Engineer: The target is Cas2, a CRISPR-associated endoribonuclease from bacteria, and the binder is a 92-residue minibinder. One aspartate stands out in the site, an acidic residue on a strand whose neighbours are largely nonpolar. Here are both chains.
Target sequence: MYCILVYDISDKRVAKVLKHCRQFLNWIQNSVFEGELTEAKIEEMLIGIKKIIKKEEDSVILFSMQSNKYLKKEILGVEKSQLISNYI
Starting design: DIEFERVSGDLSAEYLAQLAEQVRNRIRGMSEEEIRELLRAALQILSEPLAELAKKSGEPLSFKMILVQAEDDIEYVAEVDENGKPKIFPAN

Folding the sequences together gives this model.
Amino acid sequence: MYCILVYDISDKRVAKVLKHCRQFLNWIQNSVFEGELTEAKIEEMLIGIKKIIKKEEDSVILFSMQSNKYLKKEILGVEKSQLISNYI
Amino acid sequence: DIEFERVSGDLSAEYLAQLAEQVRNRIRGMSEEEIRELLRAALQILSEPLAELAKKSGEPLSFKMILVQAEDDIEYVAEVDENGKPKIFPAN
């Protein structure tokens, strides 16, 4: 499953959430993580997030999808490939 | 019903982040029923670029949006066939 995680976490808890999420996903821009996870790893990640966040102050939205080469290219490959291409 | 600011450009992490931000800004104070309608509306908007991608690839796409909560998640799914025809439904 290809994942995009978007978060808005209070300063009180953001460091814990980021430390947890970077075990599973790659940070790609402000408030956004991405990566490939199994469904079991997604559940493990979400369980840990839920233990940290406060519903009234924090928000976490996860997009998950069955990946294909066109979807990955559109979401991830263009931005990462552009950075690499700009070097070369 | 529910209005979102126009999100423009190709499907991207930035596009998804902008859509998620609009959802986040509105969920405070909503009932679960209102939140479900909000997520459905967000996926309806997302279904347009998903439809274009499905047609371009010639493959169906399945896309899930999950609002992560301290107790129970709220999950909605958009499925788009290879001709770009969408279905949007709750997963829980």
What does the starting design do with that aspartate, and how far can the answers be trusted?

Analyst: The aspartate is the target's D8, and the binder's R24, on helix 1, forms a salt bridge with it. Around it, binder residues L16, A17, A20 and V23 cover the target's I4, V6, I61 and F63. Binder strand 1 pairs with the target strand that holds L62 and S64, and binder helix 2 sets L53 against the target's Y70 and L71. All of this is computed: a model predicts each interface and scores it, so neither the structures nor the changes in binding are measurements.

Engineer: Start with K64R/I66T on binder strand 1, plus I35A on helix 2. Is this binder improved by I35A/K64R/I66T?

Analyst: It appears not; predicted binding is about the same, and the parent stays. I35 has no steady contact with the target before or after. R64 keeps the backbone pairing with the target's S64. T66 keeps its backbone pairing with L62 but gives up the side-chain contact there. The backbone bonds don't depend on which side chain is present, which may be why so little changes.

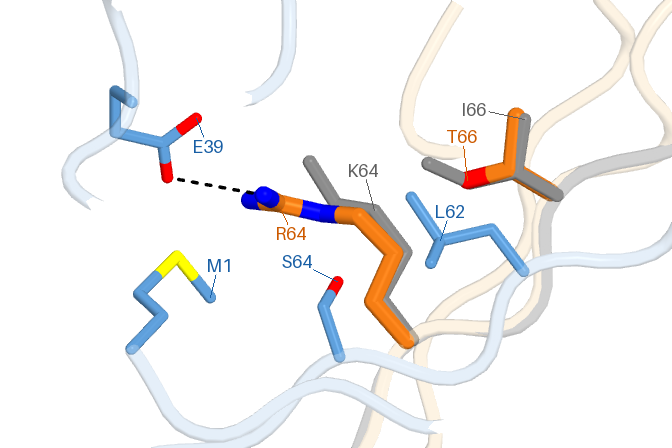
K64R and I66T on the binder, with the target's M1, E39, L62 and S64; the old side chains are gray, the new ones orange and the target's residues blue. Dashes in these pictures mark polar contacts in a single prediction; the text goes by what most predictions agree on, which may be fewer bonds.

Engineer: Next is E59D/S62E/M65S. E59 is in a loop near the target's N68, while S62 and M65 are on strand 1. Stronger binder, weaker binder, or no change?

Analyst: Weaker binder, by the prediction, so the parent stays. M65 lies against the target's I61 and F63; S65 keeps only F63. E62 gains backbone hydrogen bonding with Q66, and D59 loses a marginal contact with N68. A likely factor is that serine is small and polar in a nonpolar spot, but the mutations come together, so none can be singled out.

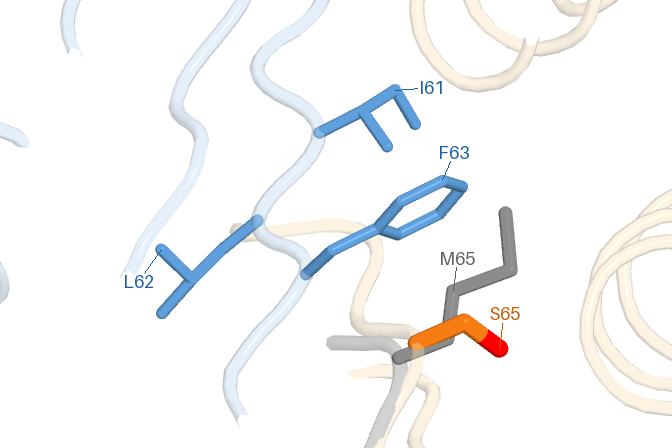
M65S on the binder, with the target's I61, L62 and F63.

Engineer: Now A17G/R24A on helix 1 with L53E on helix 2. Does A17G/R24A/L53E compromise binding relative to the parent?

Analyst: Yes, the model predicts that it does, and the parent is kept. G17 only grazes V6. A24 loses the salt bridge with D8 and most of the contact with D8 and S59. L53 sits against Y70 and L71, whereas E53 ends up beside the target's E74. Two negative charges side by side probably hurt, though the variant doesn't separate that from the helix 1 changes.

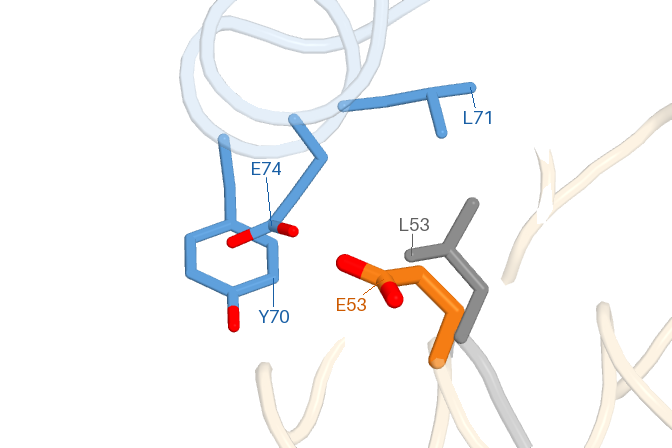
L53E on the binder, with the target's Y70, L71 and E74.

Engineer: What about K64N/V68Q/E71F? K64 is on strand 1, and the other two are in the loop that follows. Is the variant worth pursuing for binding?

Analyst: No, it is predicted to bind much worse, and the parent stays. V68 touches the target's L46, K50 and V60; Q68 keeps K50 and the backbone pairing with V60 but loses the rest. F71 finds no steady partner, and N64 keeps its backbone pairing with S64. The whole modelled pose also shifts, with R28 taking over the salt bridge to D8 from R24. Glutamine's polarity may suit L46 and V60 poorly, but the share of each mutation is unknown.

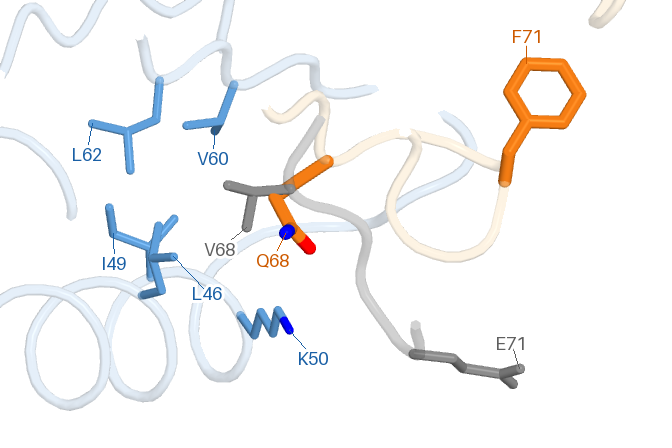
V68Q and E71F on the binder, with the target's L46, I49, K50, V60 and L62.

Engineer: Take D10Q/A20L: a loop residue near the target's E74, and a helix 1 residue facing V6, I61 and F63. Is this binder improved by the pair?

Analyst: It appears so; predicted binding is better, and D10Q/A20L is carried forward in the new parent. Q10 removes a negative charge from beside E74. L20 keeps all of A20's contacts and adds I4. R24 rearranges too: it gives up the salt bridge with D8 and bonds to the backbone of Y7 instead, while still touching D8. The larger nonpolar side chain and the lost charge clash could each help, and the variant doesn't say which matters more.

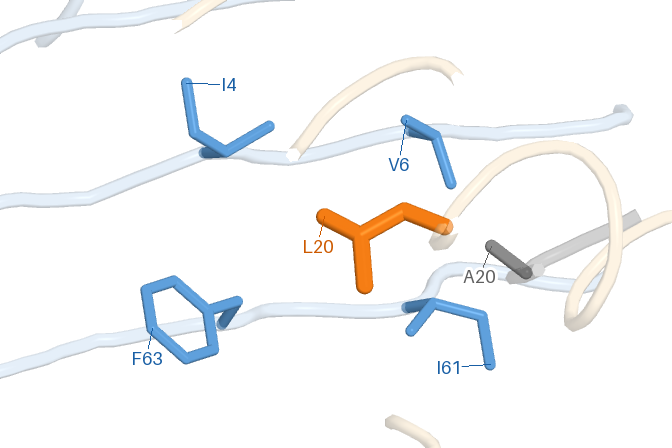
A20L on the binder, with the target's I4, V6, I61 and F63.

Engineer: On that parent, try E21H/Q69D. E21 is on helix 1 at the edge of the target's V6, Q29, N30 and V32, and Q69 is in a loop against K55. Which bin?

Analyst: No change, as predicted, so the parent stays. H21 settles against V32, a firmer contact than E21 has. D69 still rests against K55, now with an opposite charge. Neither gain shows in the predicted binding, and the contacts don't explain why.

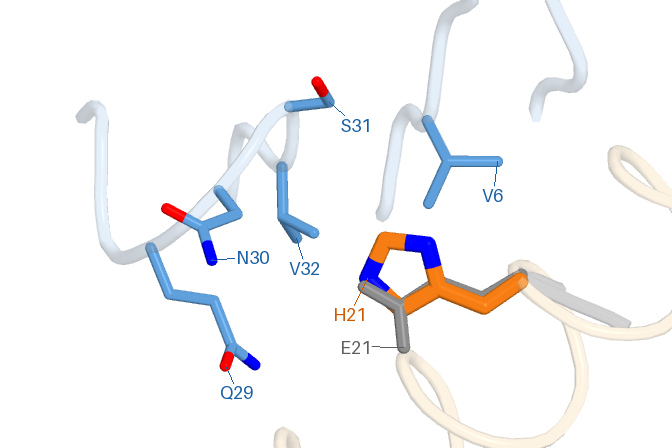
E21H on the binder, with the target's V6, Q29, N30, S31 and V32.

Engineer: Then R24N/L46T. R24 now reaches V6, Y7 and D8, and L46 on helix 2 covers the target's F63. Does this compromise binding relative to the parent?

Analyst: Yes, predicted binding is worse, and the parent is kept. N24 leaves Y7 and D8, bonding instead to the backbone of V6 and to S59. T46 only brushes F63. Asparagine is shorter than arginine and uncharged, so it is probably a poorer partner for the acidic D8. Threonine's smaller, more polar side chain may matter as well, and the two effects can't be separated.

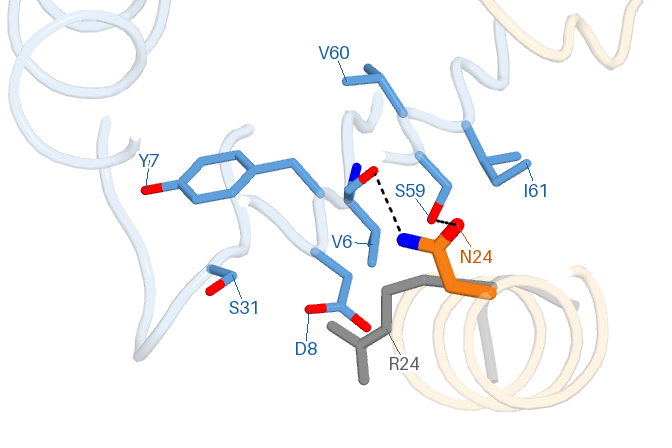
R24N on the binder, with the target's V6, Y7, D8, S31, S59, V60 and I61.

Engineer: Here are L11P/S12I, in the loop near the target's I75, with E21I on helix 1. Is the variant worth pursuing for binding?

Analyst: Not for binding; the prediction is unchanged, and so is the parent. P11 loses the contact with I75, though the neighbouring A13 picks it up. I12 remains marginal there, and I21 settles against V32. L53 also loses Y70. Small gains and losses may simply offset each other.

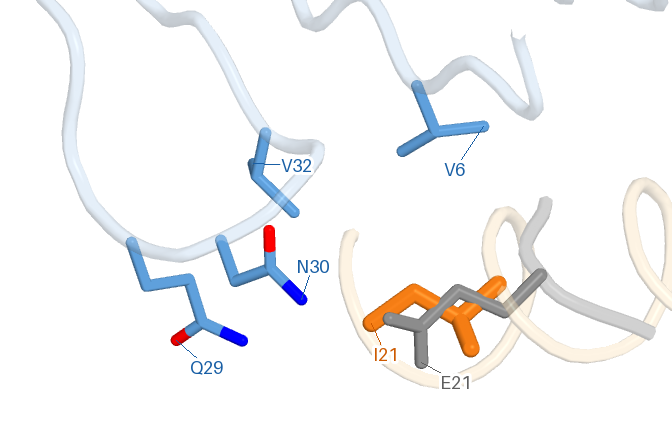
E21I on the binder, with the target's V6, Q29, N30 and V32.

Engineer: Consider L61I/Q69R/A70P. L61 is on strand 1 against the target's M65, while the two loop residues lie near K55 and K50. Is this binder improved?

Analyst: It appears so, with better predicted binding, and all three mutations pass into the new parent. P70 gains contact with the target's I53 and K55, where A70 does little. R69 still touches K55 despite the matching positive charge, and I61 has a looser hold on M65 than L61 had. P70's added nonpolar contact is a plausible source of the gain, but nothing here isolates it.

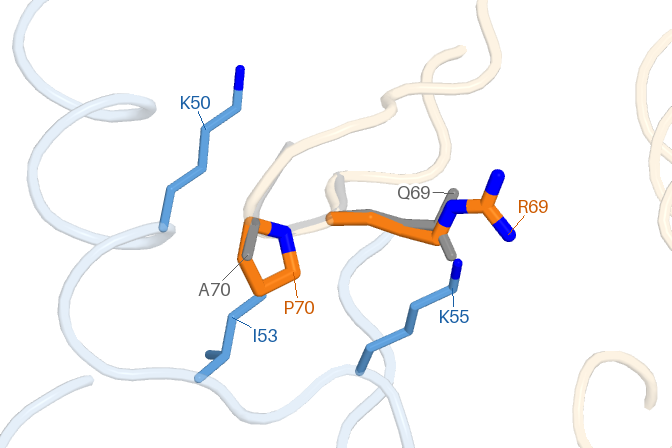
Q69R and A70P on the binder, with the target's K50, I53 and K55.

Engineer: On the updated parent, L16F swaps one nonpolar helix 1 residue for another, and E33R flips a charge on helix 2. Stronger, weaker, or no change for L16F/E33R?

Analyst: No change is predicted, and the parent stays. F16 touches the same residues as L16: the target's Y2, I4 and F63. R33 has no steady contact, and neither did E33. S62 loses its bonds to Q66, apparently at little cost. The pocket seems to accept either large nonpolar side chain.

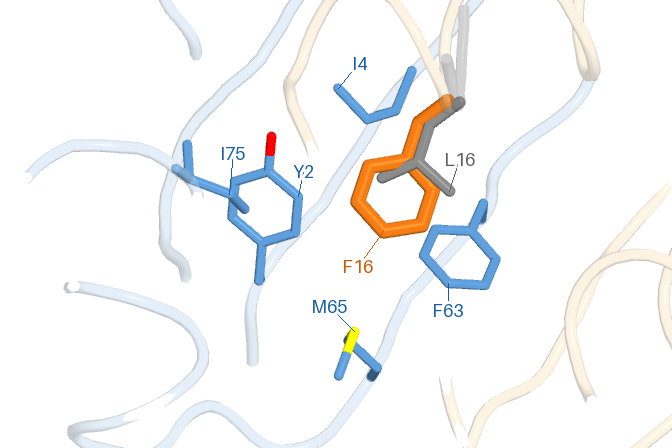
L16F on the binder, with the target's Y2, I4, F63, M65 and I75.

Engineer: Now I61D/K64L, both on strand 1. Does this variant compromise binding relative to the parent?

Analyst: Yes, it is predicted to bind worse, so the parent remains. D61 moves onto the target's Q66, and L64 keeps the backbone pairing with S64. On helix 1, L20 and I27 lose contact with the target's I61. A charged side chain probably suits the spot beside M65 less well than isoleucine, but K64L could also contribute.

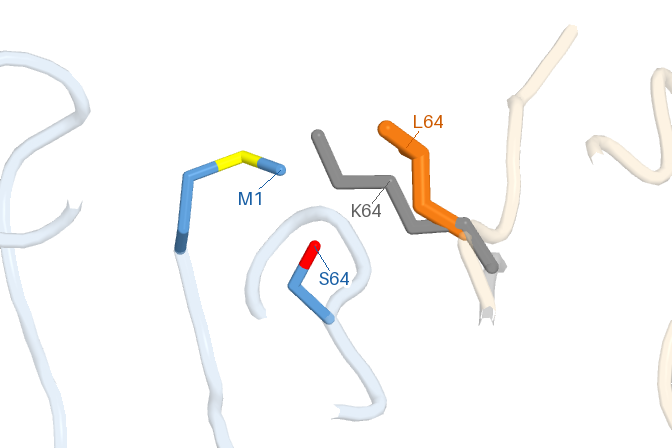
K64L on the binder, with the target's M1 and S64.

Engineer: What about K56R/I66F? K56 bridges to the target's E74 from helix 2, and I66 lies against L62. Worth pursuing for binding?

Analyst: No, the prediction is worse binding, and the parent stays. Yet R56 keeps the salt bridge with E74 and the contact with Y70, and F66 keeps both the backbone pairing and the contact with L62. L20 loses I61. Phenylalanine's bulk might fit poorly on this strand, but the contacts don't really explain the drop.

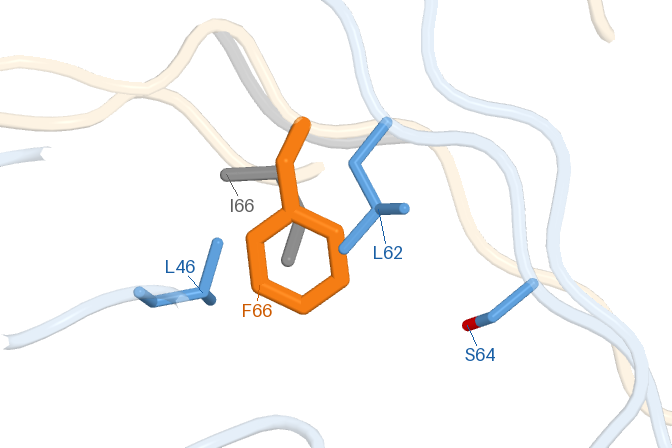
I66F on the binder, with the target's L46, L62 and S64.

Engineer: Try L11M/K64R/M65A, one loop mutation and two on strand 1. Is this binder improved?

Analyst: It appears not; predicted binding barely moves, and the parent is kept. R64 adds a salt bridge with the target's E39 and a hydrogen bond to S64, and M11 settles against I75. Against that, A65 loses I61, and K56 loses its bridge to E74. The new charge pairing may be offset by the one lost.

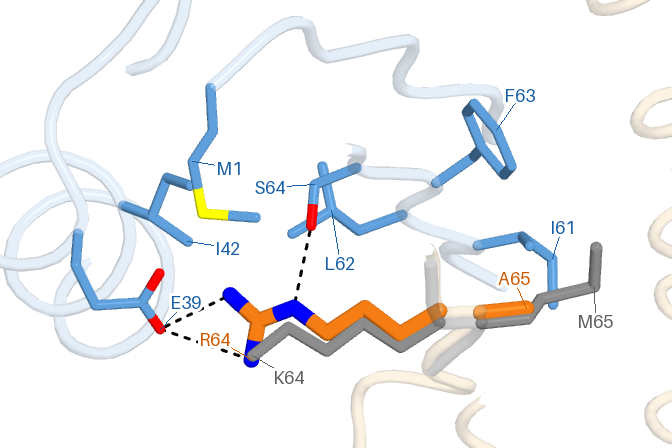
K64R and M65A on the binder, with the target's M1, E39, I42, I61, L62, F63 and S64.

Engineer: Next, R24K/K56R/K64V. Two of these keep a positive charge, and the third puts a nonpolar residue on strand 1. Which bin?

Analyst: Weaker binder, and by a large margin in the prediction; the parent stays. The model can't place this variant on the target with any confidence, so there are no new contacts to interpret. In the parent, R24 touches V6, Y7 and D8 and bonds to the backbone of Y7. Lysine keeps the charge, but whether R24K, K56R or K64V causes the collapse is unknown.

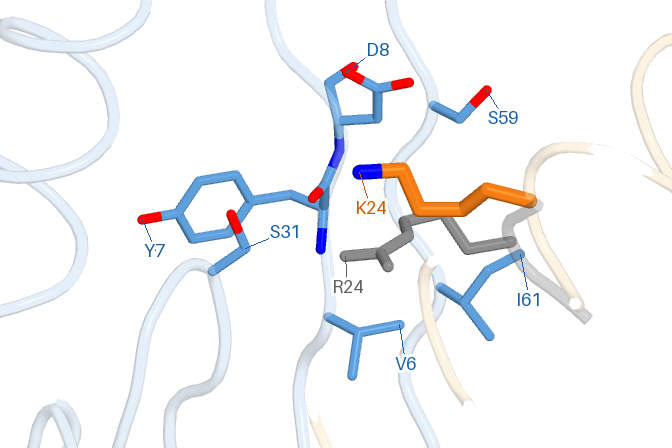
R24K on the binder, laid onto the earlier design's pose, with the target's V6, Y7, D8, S31, S59 and I61.

Engineer: Then L11F/A13R/I61V. A13 begins helix 1 near the target's E34. Does this compromise binding relative to the parent?

Analyst: No, it matches the parent in the prediction, and the parent stays. R13 forms a salt bridge with E34, an expected pairing of opposite charges, and F11 settles against I75. Meanwhile L16 loses Y2 and L20 loses I61. V61 still brushes M65. The new contacts may only make up for the lost ones.

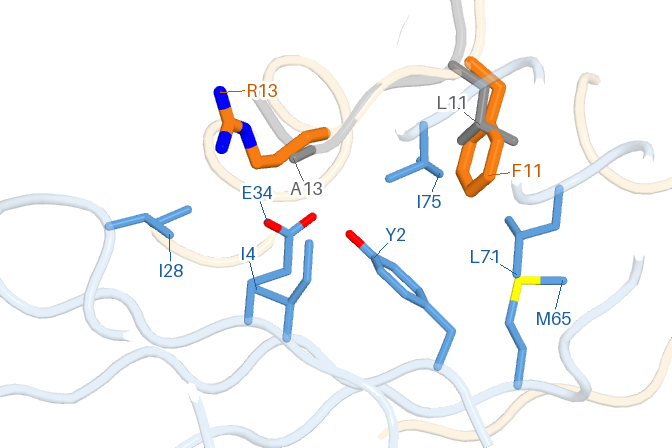
L11F and A13R on the binder, with the target's Y2, I4, I28, E34, M65, L71 and I75.

Engineer: And E71D/D73S, in the loop near the target's K50? Is the variant worth pursuing for binding?

Analyst: Not for binding; it is predicted to be unchanged, and the parent stays. D73 has a salt bridge with K50, and S73 merely brushes it. Residue 71 has no steady contact either way. That bridge seems to carry little weight in the prediction.

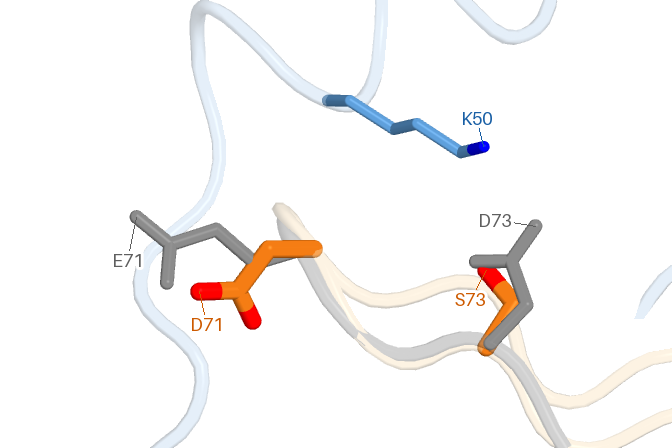
E71D and D73S on the binder, with the target's K50.

Engineer: Which design stands as the overall best?

Analyst: The parent carrying D10Q/A20L/L61I/Q69R/A70P, which is predicted to bind better than the starting design. Whether it truly binds is unknown.
Final design: DIEFERVSGQLSAEYLAQLLEQVRNRIRGMSEEEIRELLRAALQILSEPLAELAKKSGEPISFKMILVRPEDDIEYVAEVDENGKPKIFPAN

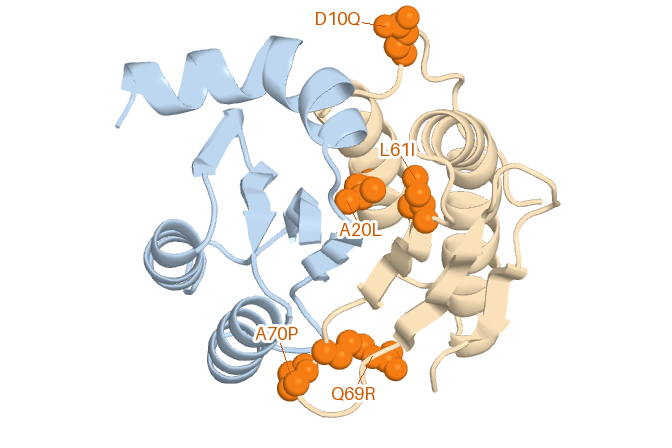
The whole final complex, target pale blue and binder pale orange, with the side chains that differ from the start as orange spheres.

Engineer: So what does this target want from a binder?

Analyst: The predictions favor a nonpolar helix 1 over the target's I4, V6, I61 and F63. Position 20 does well with leucine, though its gain came together with D10Q, and position 16 takes leucine or phenylalanine. Position 24 favors arginine near D8: alanine, asparagine and lysine all appear in weaker variants, always alongside other mutations.

On helix 2, the safer choice is to keep L46 against F63 and L53 against Y70 and L71, and to keep negative charge away from E74. On strand 1, backbone pairing carries much of the contact, and it persists even in variants that score worse, so it isn't enough alone. Position 61 accepts isoleucine or valine, with aspartate suspect. Position 65 tolerates alanine, with serine suspect. Position 66 tolerates threonine, with phenylalanine suspect. Position 64 tolerates arginine.

In the loop, V68 looks worth keeping nonpolar, and P70 beside I53 and K55 is promising but unproven on its own. Extra contacts at the rim, around positions 11, 13 and 21, bring no predicted gain, so the nonpolar centre and R24 deserve attention first.